Researcher: The target is a four helix bundle protein from Bacillales: MNFKHGISQYRINHARDYAKYILESVAKVELLFHLSQEGHIDEVKADNGIKSITKEIERSTKELLGYLELRDDMR

The starting antibody Fv, numbered sequentially along each chain, is: VH: EVKLVESGGGLVQPGGSLSLSCAASGFTSSISETTWVRQPPGKALEWLALIFIVDNDETTEYSASVKGRFTISRDNSQSILYLQMNALRAEDSATYYCTRKLVTPTPKEYWGQGTTLTVSS VL: DIQMTQSPASLSVSVGETVTITCRATKNVNNYLAWYQQKQGRSPQLLVYAASNLADGVPSRFSGSGSGTQFSLRINSLQSEDFGNYYCQHYFSGPYTFGGGTKLEIK

This is the structural model for those sequences.
Amino acid sequence: MNFKHGISQYRINHARDYAKYILESVAKVELLFHLSQEGHIDEVKADNGIKSITKEIERSTKELLGYLELRDDMR
Amino acid sequence: EVKLVESGGGLVQPGGSLSLSCAASGFTSSISETTWVRQPPGKALEWLALIFIVDNDETTEYSASVKGRFTISRDNSQSILYLQMNALRAEDSATYYCTRKLVTPTPKEYWGQGTTLTVSS
Amino acid sequence: DIQMTQSPASLSVSVGETVTITCRATKNVNNYLAWYQQKQGRSPQLLVYAASNLADGVPSRFSGSGSGTQFSLRINSLQSEDFGNYYCQHYFSGPYTFGGGTKLEIK
């Protein structure tokens, strides 16, 4: 089967790896939230950690989409 | 078994430099906070600095007493943390502890046994 | 910076007694306050976090209370293993300063 967008098992596998990483990152956000509520870490530290993880999710999402999208110079 | 071990203490002349190490084993979290604390003989605990690690990102904070003279760093694996100490003074003589809090569903705080620095001419 | 004033500086008491150690912050730290125990020649160990939560393995004879700027550690029915030094520490905002300590001695 020939796909117009250049999709392949190699690219699907990389996209899947980023999706797993994004899911793990969301779990870390939940952990920081709960530990802050329980008083183990202060709210500012938790917020800064969540902001850092959110930037990583954004970057990982761009990588994921890059593996599923066709670029004109990547055919 | 989770363990922290400080090392690198010793005798240094005033104005000298020394690097302390905090080696961690048995740690599995990608989010952690490591703190350096010192205690002069017979005196109170003094908070010095921390590094808060979230995967490959980090933030640091320093007390006013050491800011500009001391620097926290880590190796690539995050299993060893360092405290670089420059422009040492007699009042820096103390036992230095590293302590680490793992950000996990069951958070725990671990302390090393300490390493002793003496600044003397 | 937020300073912690701890009192008393020392106490001499008998096994079985109840003691209270206090800690005052120069600014509001909400409930971000910890208590540590340090026995002679040993590293500190966490007793209480978030002002009132006992750390794992800490006996129920220890209790913490307070919020804002005023905090207390209470030790009911003292045991021989409870003697040593006690420190409060806030972790509201850096620097995370310690109190000056309280030495608890056997009478």

Modeller: All structures and binding effects here are computed rather than measured, and may be mistaken.

Researcher: Can heavy N56D + heavy E58D + light Y32F be regarded as beneficial for engaging the target?

Modeller: No, it is predicted to be detrimental. Neither heavy position has a steady contact beforehand, while light Y32 lies against target D42 and hydrogen-bonds to the backbone of E43. Phenylalanine lacks the hydroxyl for that bond, but the candidate has no reliable pose to confirm the cause.

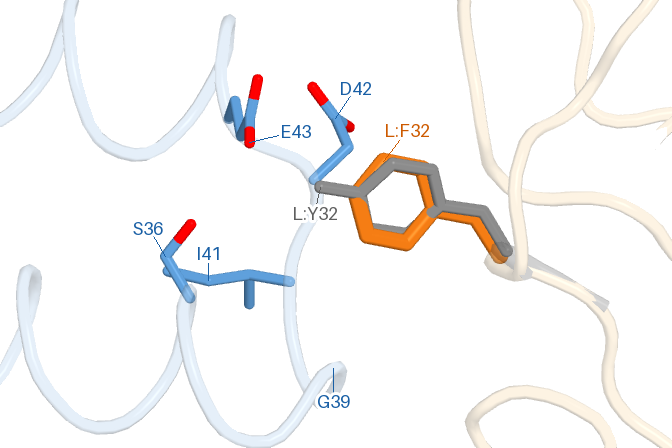
Light Y32F overlaid on the template's pose near target D42 and E43, with the old side chain gray, the new orange and target residues blue. Throughout, dashed lines are the polar contacts of just the one model drawn; the text goes by what most predictions agree on, which may be fewer bonds.

Researcher: Is heavy E33W + F52D + D57H likely to strengthen binding?

Modeller: No, it probably weakens it. In the template, heavy E33 forms a salt bridge with target K45, heavy F52 rests against that lysine, and heavy D57 hydrogen-bonds to target S52. Disturbing all three may be too much, though the new contacts are uncertain.

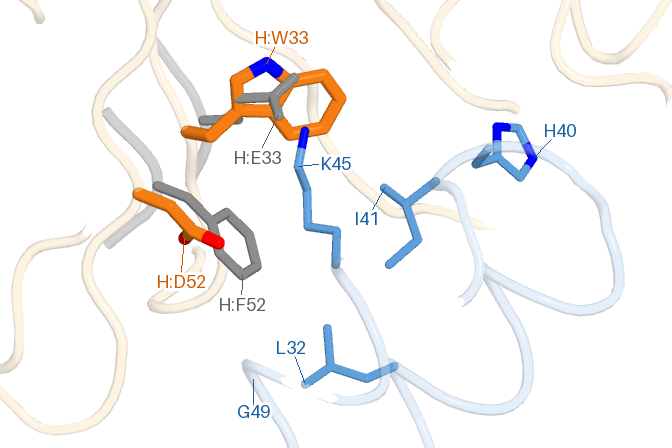
Heavy F52D + E33W overlaid on the template's pose near target K45 and G49.

Researcher: True or false: heavy F52R + T104V + P105F strengthens binding.

Modeller: False; predicted binding gets weaker. Arginine puts a positive charge beside target K45, and phenylalanine replaces a compact proline against target L31. Heavy T104 only grazes target L31 and L35. Repulsion or crowding is plausible, but no dependable pose emerges.

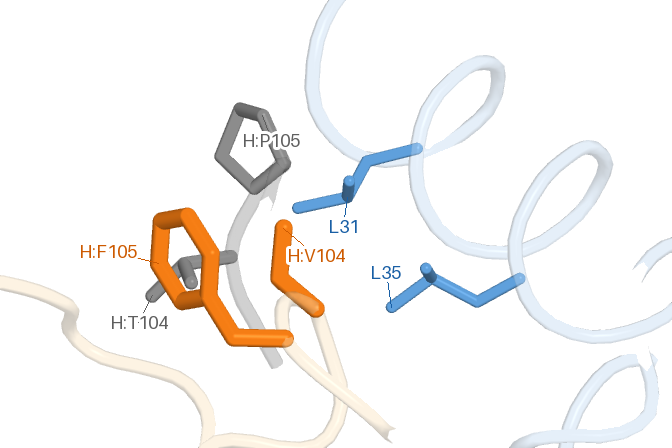
Heavy P105F + T104V overlaid on the template's pose beside target L31 and L35.

Researcher: Does heavy K101L + light N31K + light F92Y benefit engagement?

Modeller: Yes, it is predicted to, and this becomes the template. Light Y92 settles against target E43, where phenylalanine only brushed D42, and light Y32 gains contact with target I41. Light K31 has no steady partner. Heavy L101 gives up lysine's hydrogen bond to the target H40 backbone, and light Y96 loses its bond to target D42. Better packing may outweigh those losses.

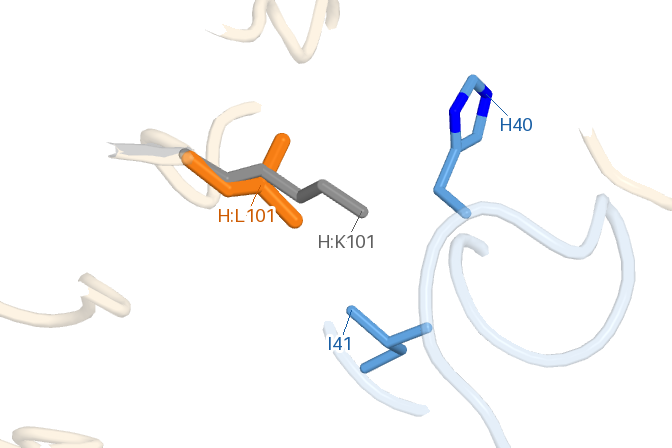
Heavy K101L beside target H40 and I41.

Researcher: Is heavy E33I + heavy V103I + light N53K likely to strengthen binding?

Modeller: Yes, likely, and all three are carried forward. Heavy I33 keeps contact with target K45 but loses the salt bridge, which heavy E61 now supplies. Heavy L50 also meets that lysine, and heavy F52 reaches target G49. Heavy I103 still covers target L31 and L35, while light K53 gains a hydrogen bond to the target E38 backbone. Target K45 seems to suit hydrophobic neighbours along its stem and an acid at its tip.

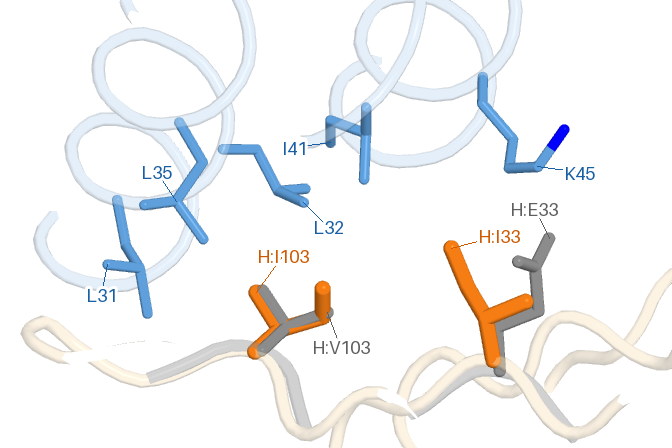
Heavy V103I + E33I with target L31, L35 and K45.

Researcher: True or false: light A50L + Y91E strengthens binding.

Modeller: False; predicted binding gets much weaker. Light A50 sits against target G39, whose backbone hydrogen-bonds to light Y91. Leucine may crowd this loop, and glutamate brings negative charge near target E38 and D42. Without a trustworthy pose, both remain inferences.

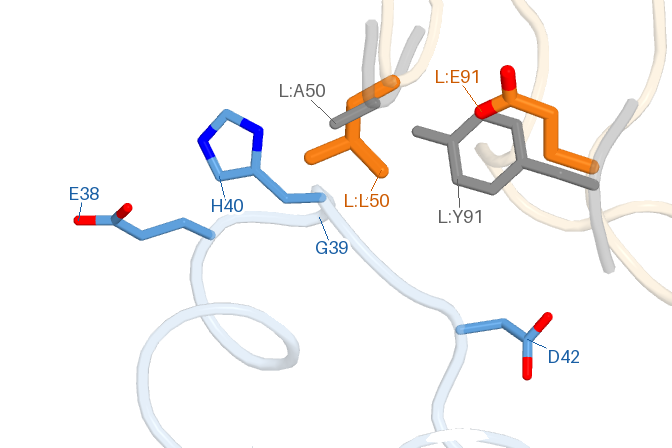
Light Y91E + A50L near target E38, G39 and D42.

Researcher: Can light Y32S + Y91H be regarded as beneficial?

Modeller: No, it is predicted to be strongly detrimental. Serine loses the ring's contacts with target I41 and D42, and histidine loses the bond to the G39 backbone. Light A50, K53 and K31 also let go, the last from a bond it makes in the template to the target Q37 backbone. Despite small gains elsewhere, the hold on this loop appears to loosen.

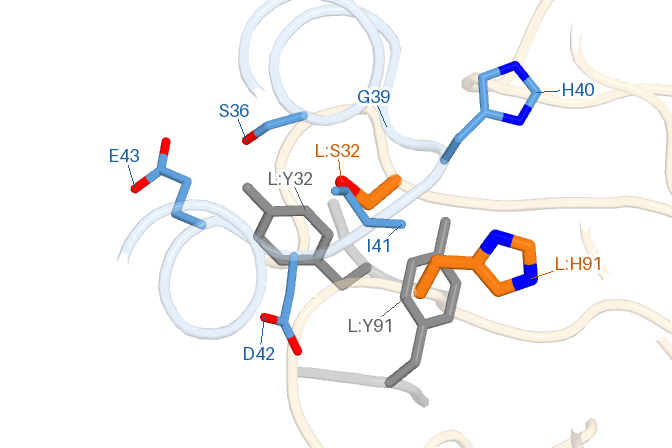
Light Y32S + Y91H beside target G39 through E43.

Researcher: Is heavy I103V + light K31N + light Y92N likely to strengthen binding?

Modeller: No, it probably weakens it. Valine still contacts target L31 and L35, and light position 92 skims target D42 before and after. Light N31 loses the bond to the target Q37 backbone, and heavy L50 leaves target K45. Light Y32, S93 and Y96 gain contacts, however, so the contacts only partly explain the decline.

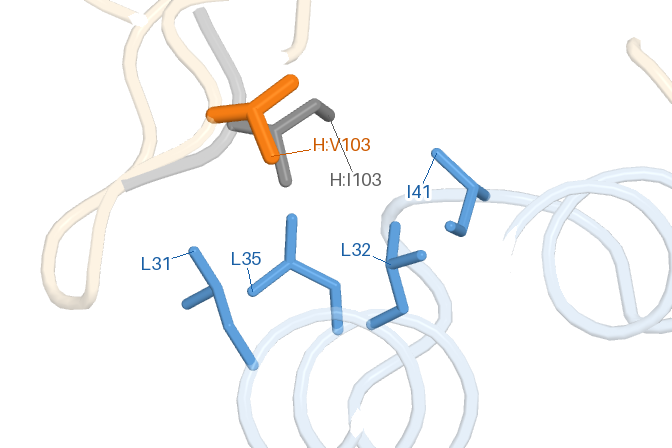
Heavy I103V with target L31, L32 and L35.

Researcher: True or false: heavy D55E + heavy D57S + light Y49H strengthens binding.

Modeller: False; modelled binding gets weaker. Heavy E55 preserves the salt bridge to target K28 and adds packing, and light H49 stays against target H40. The clear loss is the hydrogen bond from heavy D57 to target S52, a possible but unisolated cause.

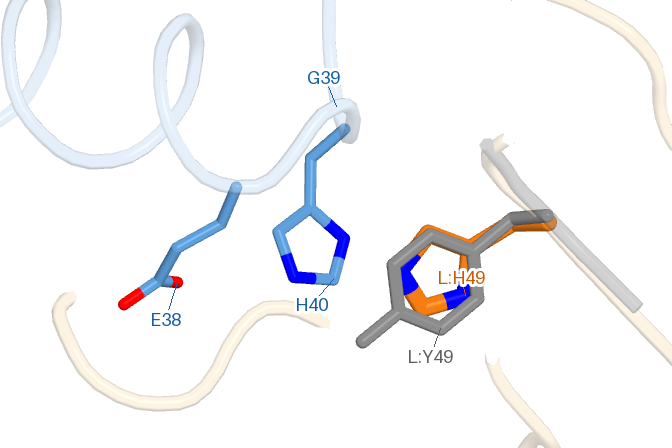
Light Y49H beside target E38, G39 and H40.

Researcher: Does heavy S30E + heavy I103E + light Y32H benefit engagement?

Modeller: No, the prediction is much worse, with no reliable pose. The template's heavy S30 hydrogen-bonds to target K28, and light Y32 covers target I41 and D42. Heavy I103 faces target L31 and L35, where burying a charged glutamate is probably costly.

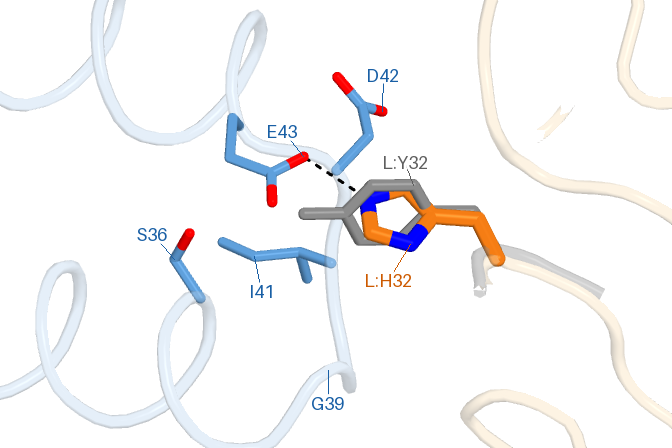
Light Y32H near target I41, D42 and E43.

Researcher: Is heavy F52Y + E109W likely to strengthen binding?

Modeller: Yes, likely, and this becomes the template. Tyrosine keeps the ring against target K45 and G49 and adds a hydrogen bond to the K45 backbone. Heavy V54 gains target G49 and S52, and heavy I103 gains target L32, although light Y96 loses its bond to target K45. Heavy W109 only brushes target H40, where glutamate had no steady contact, so the hydroxyl looks the likelier contributor.

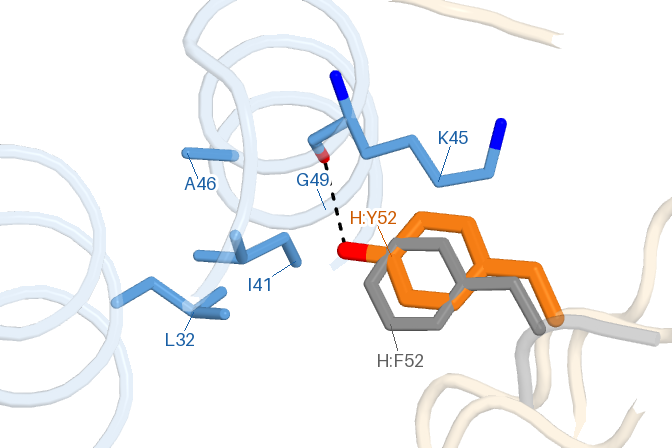
Heavy F52Y beside target K45, A46 and G49.

Researcher: True or false: heavy V54G + light K31N + light Y91H strengthens binding.

Modeller: False; predicted binding gets much weaker. Glycine removes the side chain lying on target G49, S52 and I53. The light changes replace residues bonded to the backbones of target Q37 and G39. Both the helix and the loop may lose support, though the pose is uncertain.

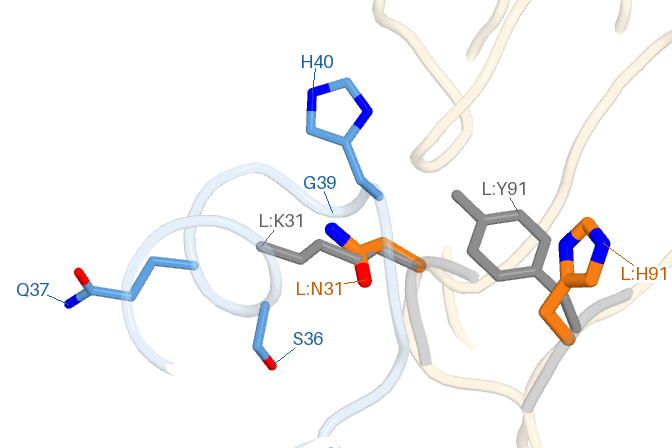
Light Y91H + K31N overlaid on the template's pose near target Q37 and G39.

Researcher: Can heavy S30A + heavy L50R + light Y49A be regarded as beneficial?

Modeller: No, it is predicted to be strongly detrimental. The alanines remove a hydroxyl bonded to target K28 and a ring lying against target H40. Arginine replaces a hydrophobic neighbour of target K45 with a like charge. Any of these could matter, and no credible pose separates them.

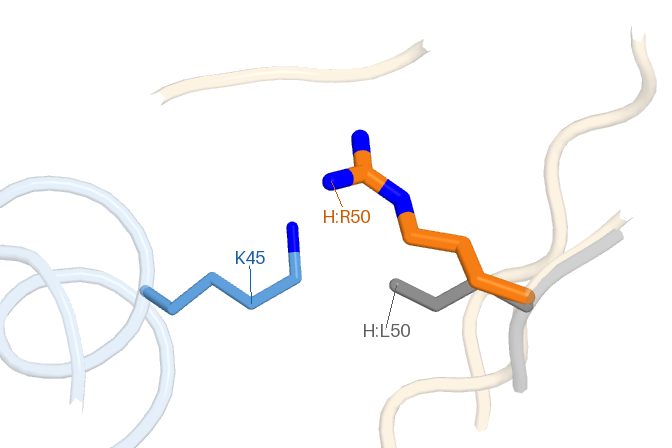
Heavy L50R overlaid on the template's pose beside target K45.

Researcher: Is light Y49R + Y92W likely to strengthen binding?

Modeller: No, it probably weakens it greatly. Arginine keeps contact with target H40 and adds a salt bridge and a backbone hydrogen bond to E38. But tryptophan only skims the target, whereas light Y92 lies against target D42 and V44. Heavy V54, I103 and P105 lose contacts with target S52, L32 and L31, respectively. The new polar bonds apparently cannot make up for the lost packing.

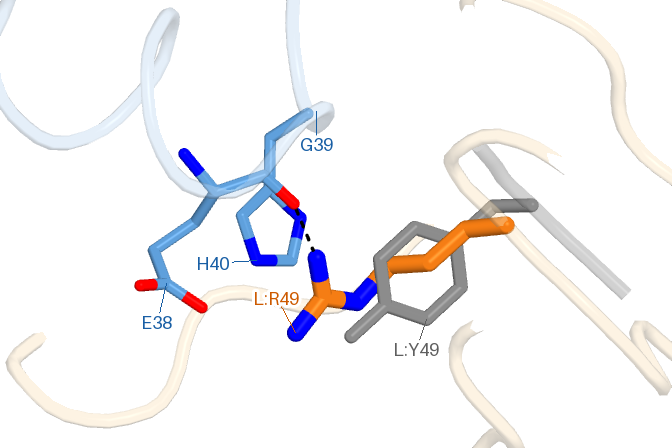
Light Y49R beside target E38 and H40.

Researcher: True or false: heavy Y52F + light S93K strengthens binding.

Modeller: False; predicted binding gets weaker. Phenylalanine loses the bond to the target K45 backbone, and the contacts that heavy V54 and I103 gained alongside tyrosine disappear. Light K93 meets target V44 and keeps its main-chain bond to target D42, but loses the one to K45. This supports a role for the hydroxyl without isolating it.

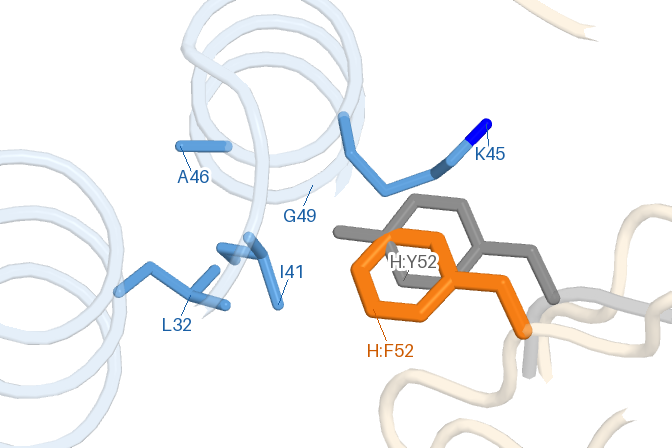
Heavy Y52F near target K45 and G49.

Researcher: Does heavy I33E + heavy Y52F + light K53N benefit engagement?

Modeller: No, the prediction is much worse. Heavy E33 regains its salt bridge to target K45 and light Y96 its hydrogen bond, but heavy L50 and E61 lose that lysine. Heavy F52 loses the K45 backbone bond and contact with target G49, and light N53 loses the bond to the target E38 backbone. Restoring the original ion pair does not seem to compensate.

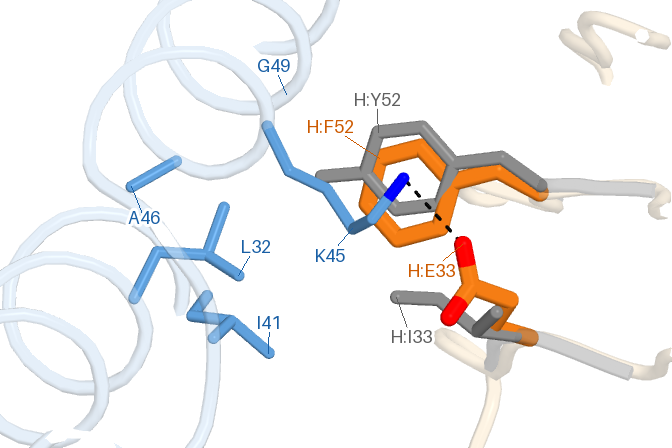
Heavy Y52F + I33E around target K45 and G49.

Researcher: Which design is best overall, and what does this target want?

Modeller: The best carries heavy E33I + F52Y + K101L + V103I + E109W and light N31K + N53K + F92Y. It is predicted to bind far better than the start, with a confidently modelled interface: VH: EVKLVESGGGLVQPGGSLSLSCAASGFTSSISITTWVRQPPGKALEWLALIYIVDNDETTEYSASVKGRFTISRDNSQSILYLQMNALRAEDSATYYCTRLLITPTPKWYWGQGTTLTVSS VL: DIQMTQSPASLSVSVGETVTITCRATKNVNKYLAWYQQKQGRSPQLLVYAASKLADGVPSRFSGSGSGTQFSLRINSLQSEDFGNYYCQHYYSGPYTFGGGTKLEIK

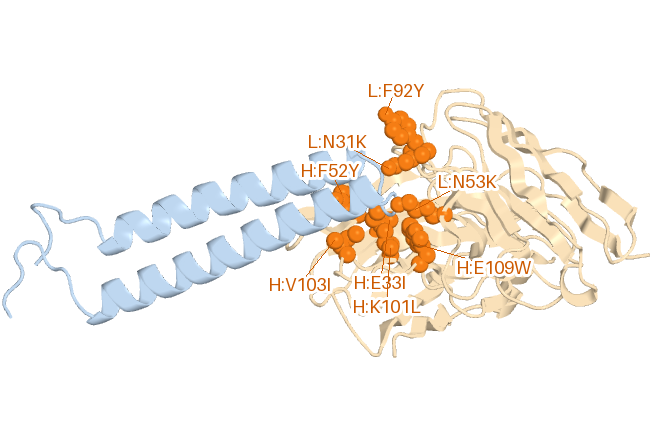
The final complex, with the target pale blue, the binder pale orange and side chains that differ from the start as orange spheres.

Modeller: Changes come in groups, so single-residue preferences are inferences. Around target K45, the predictions favor hydrophobic heavy I33 and L50, a backbone-bonding tyrosine at heavy 52, and an acid at heavy 61. They favor nonpolar heavy I31, I103, P105 and P107 over the target's L31, L32 and L35 patch, and heavy V54 against target G49, S52 and I53. Polar heavy S30 and acidic D55 serve target K28, and heavy D57 serves target S52.

Along target Q37 to V44, the predictions favor tyrosines at light 32, 49, 91 and 92, a small residue at light 50, and lysines at light 31 and 53 that reach the target backbone. They disfavor positive charge beside target K45, an acid against the leucines, replacing those tyrosines, and trading packing for an extra salt bridge.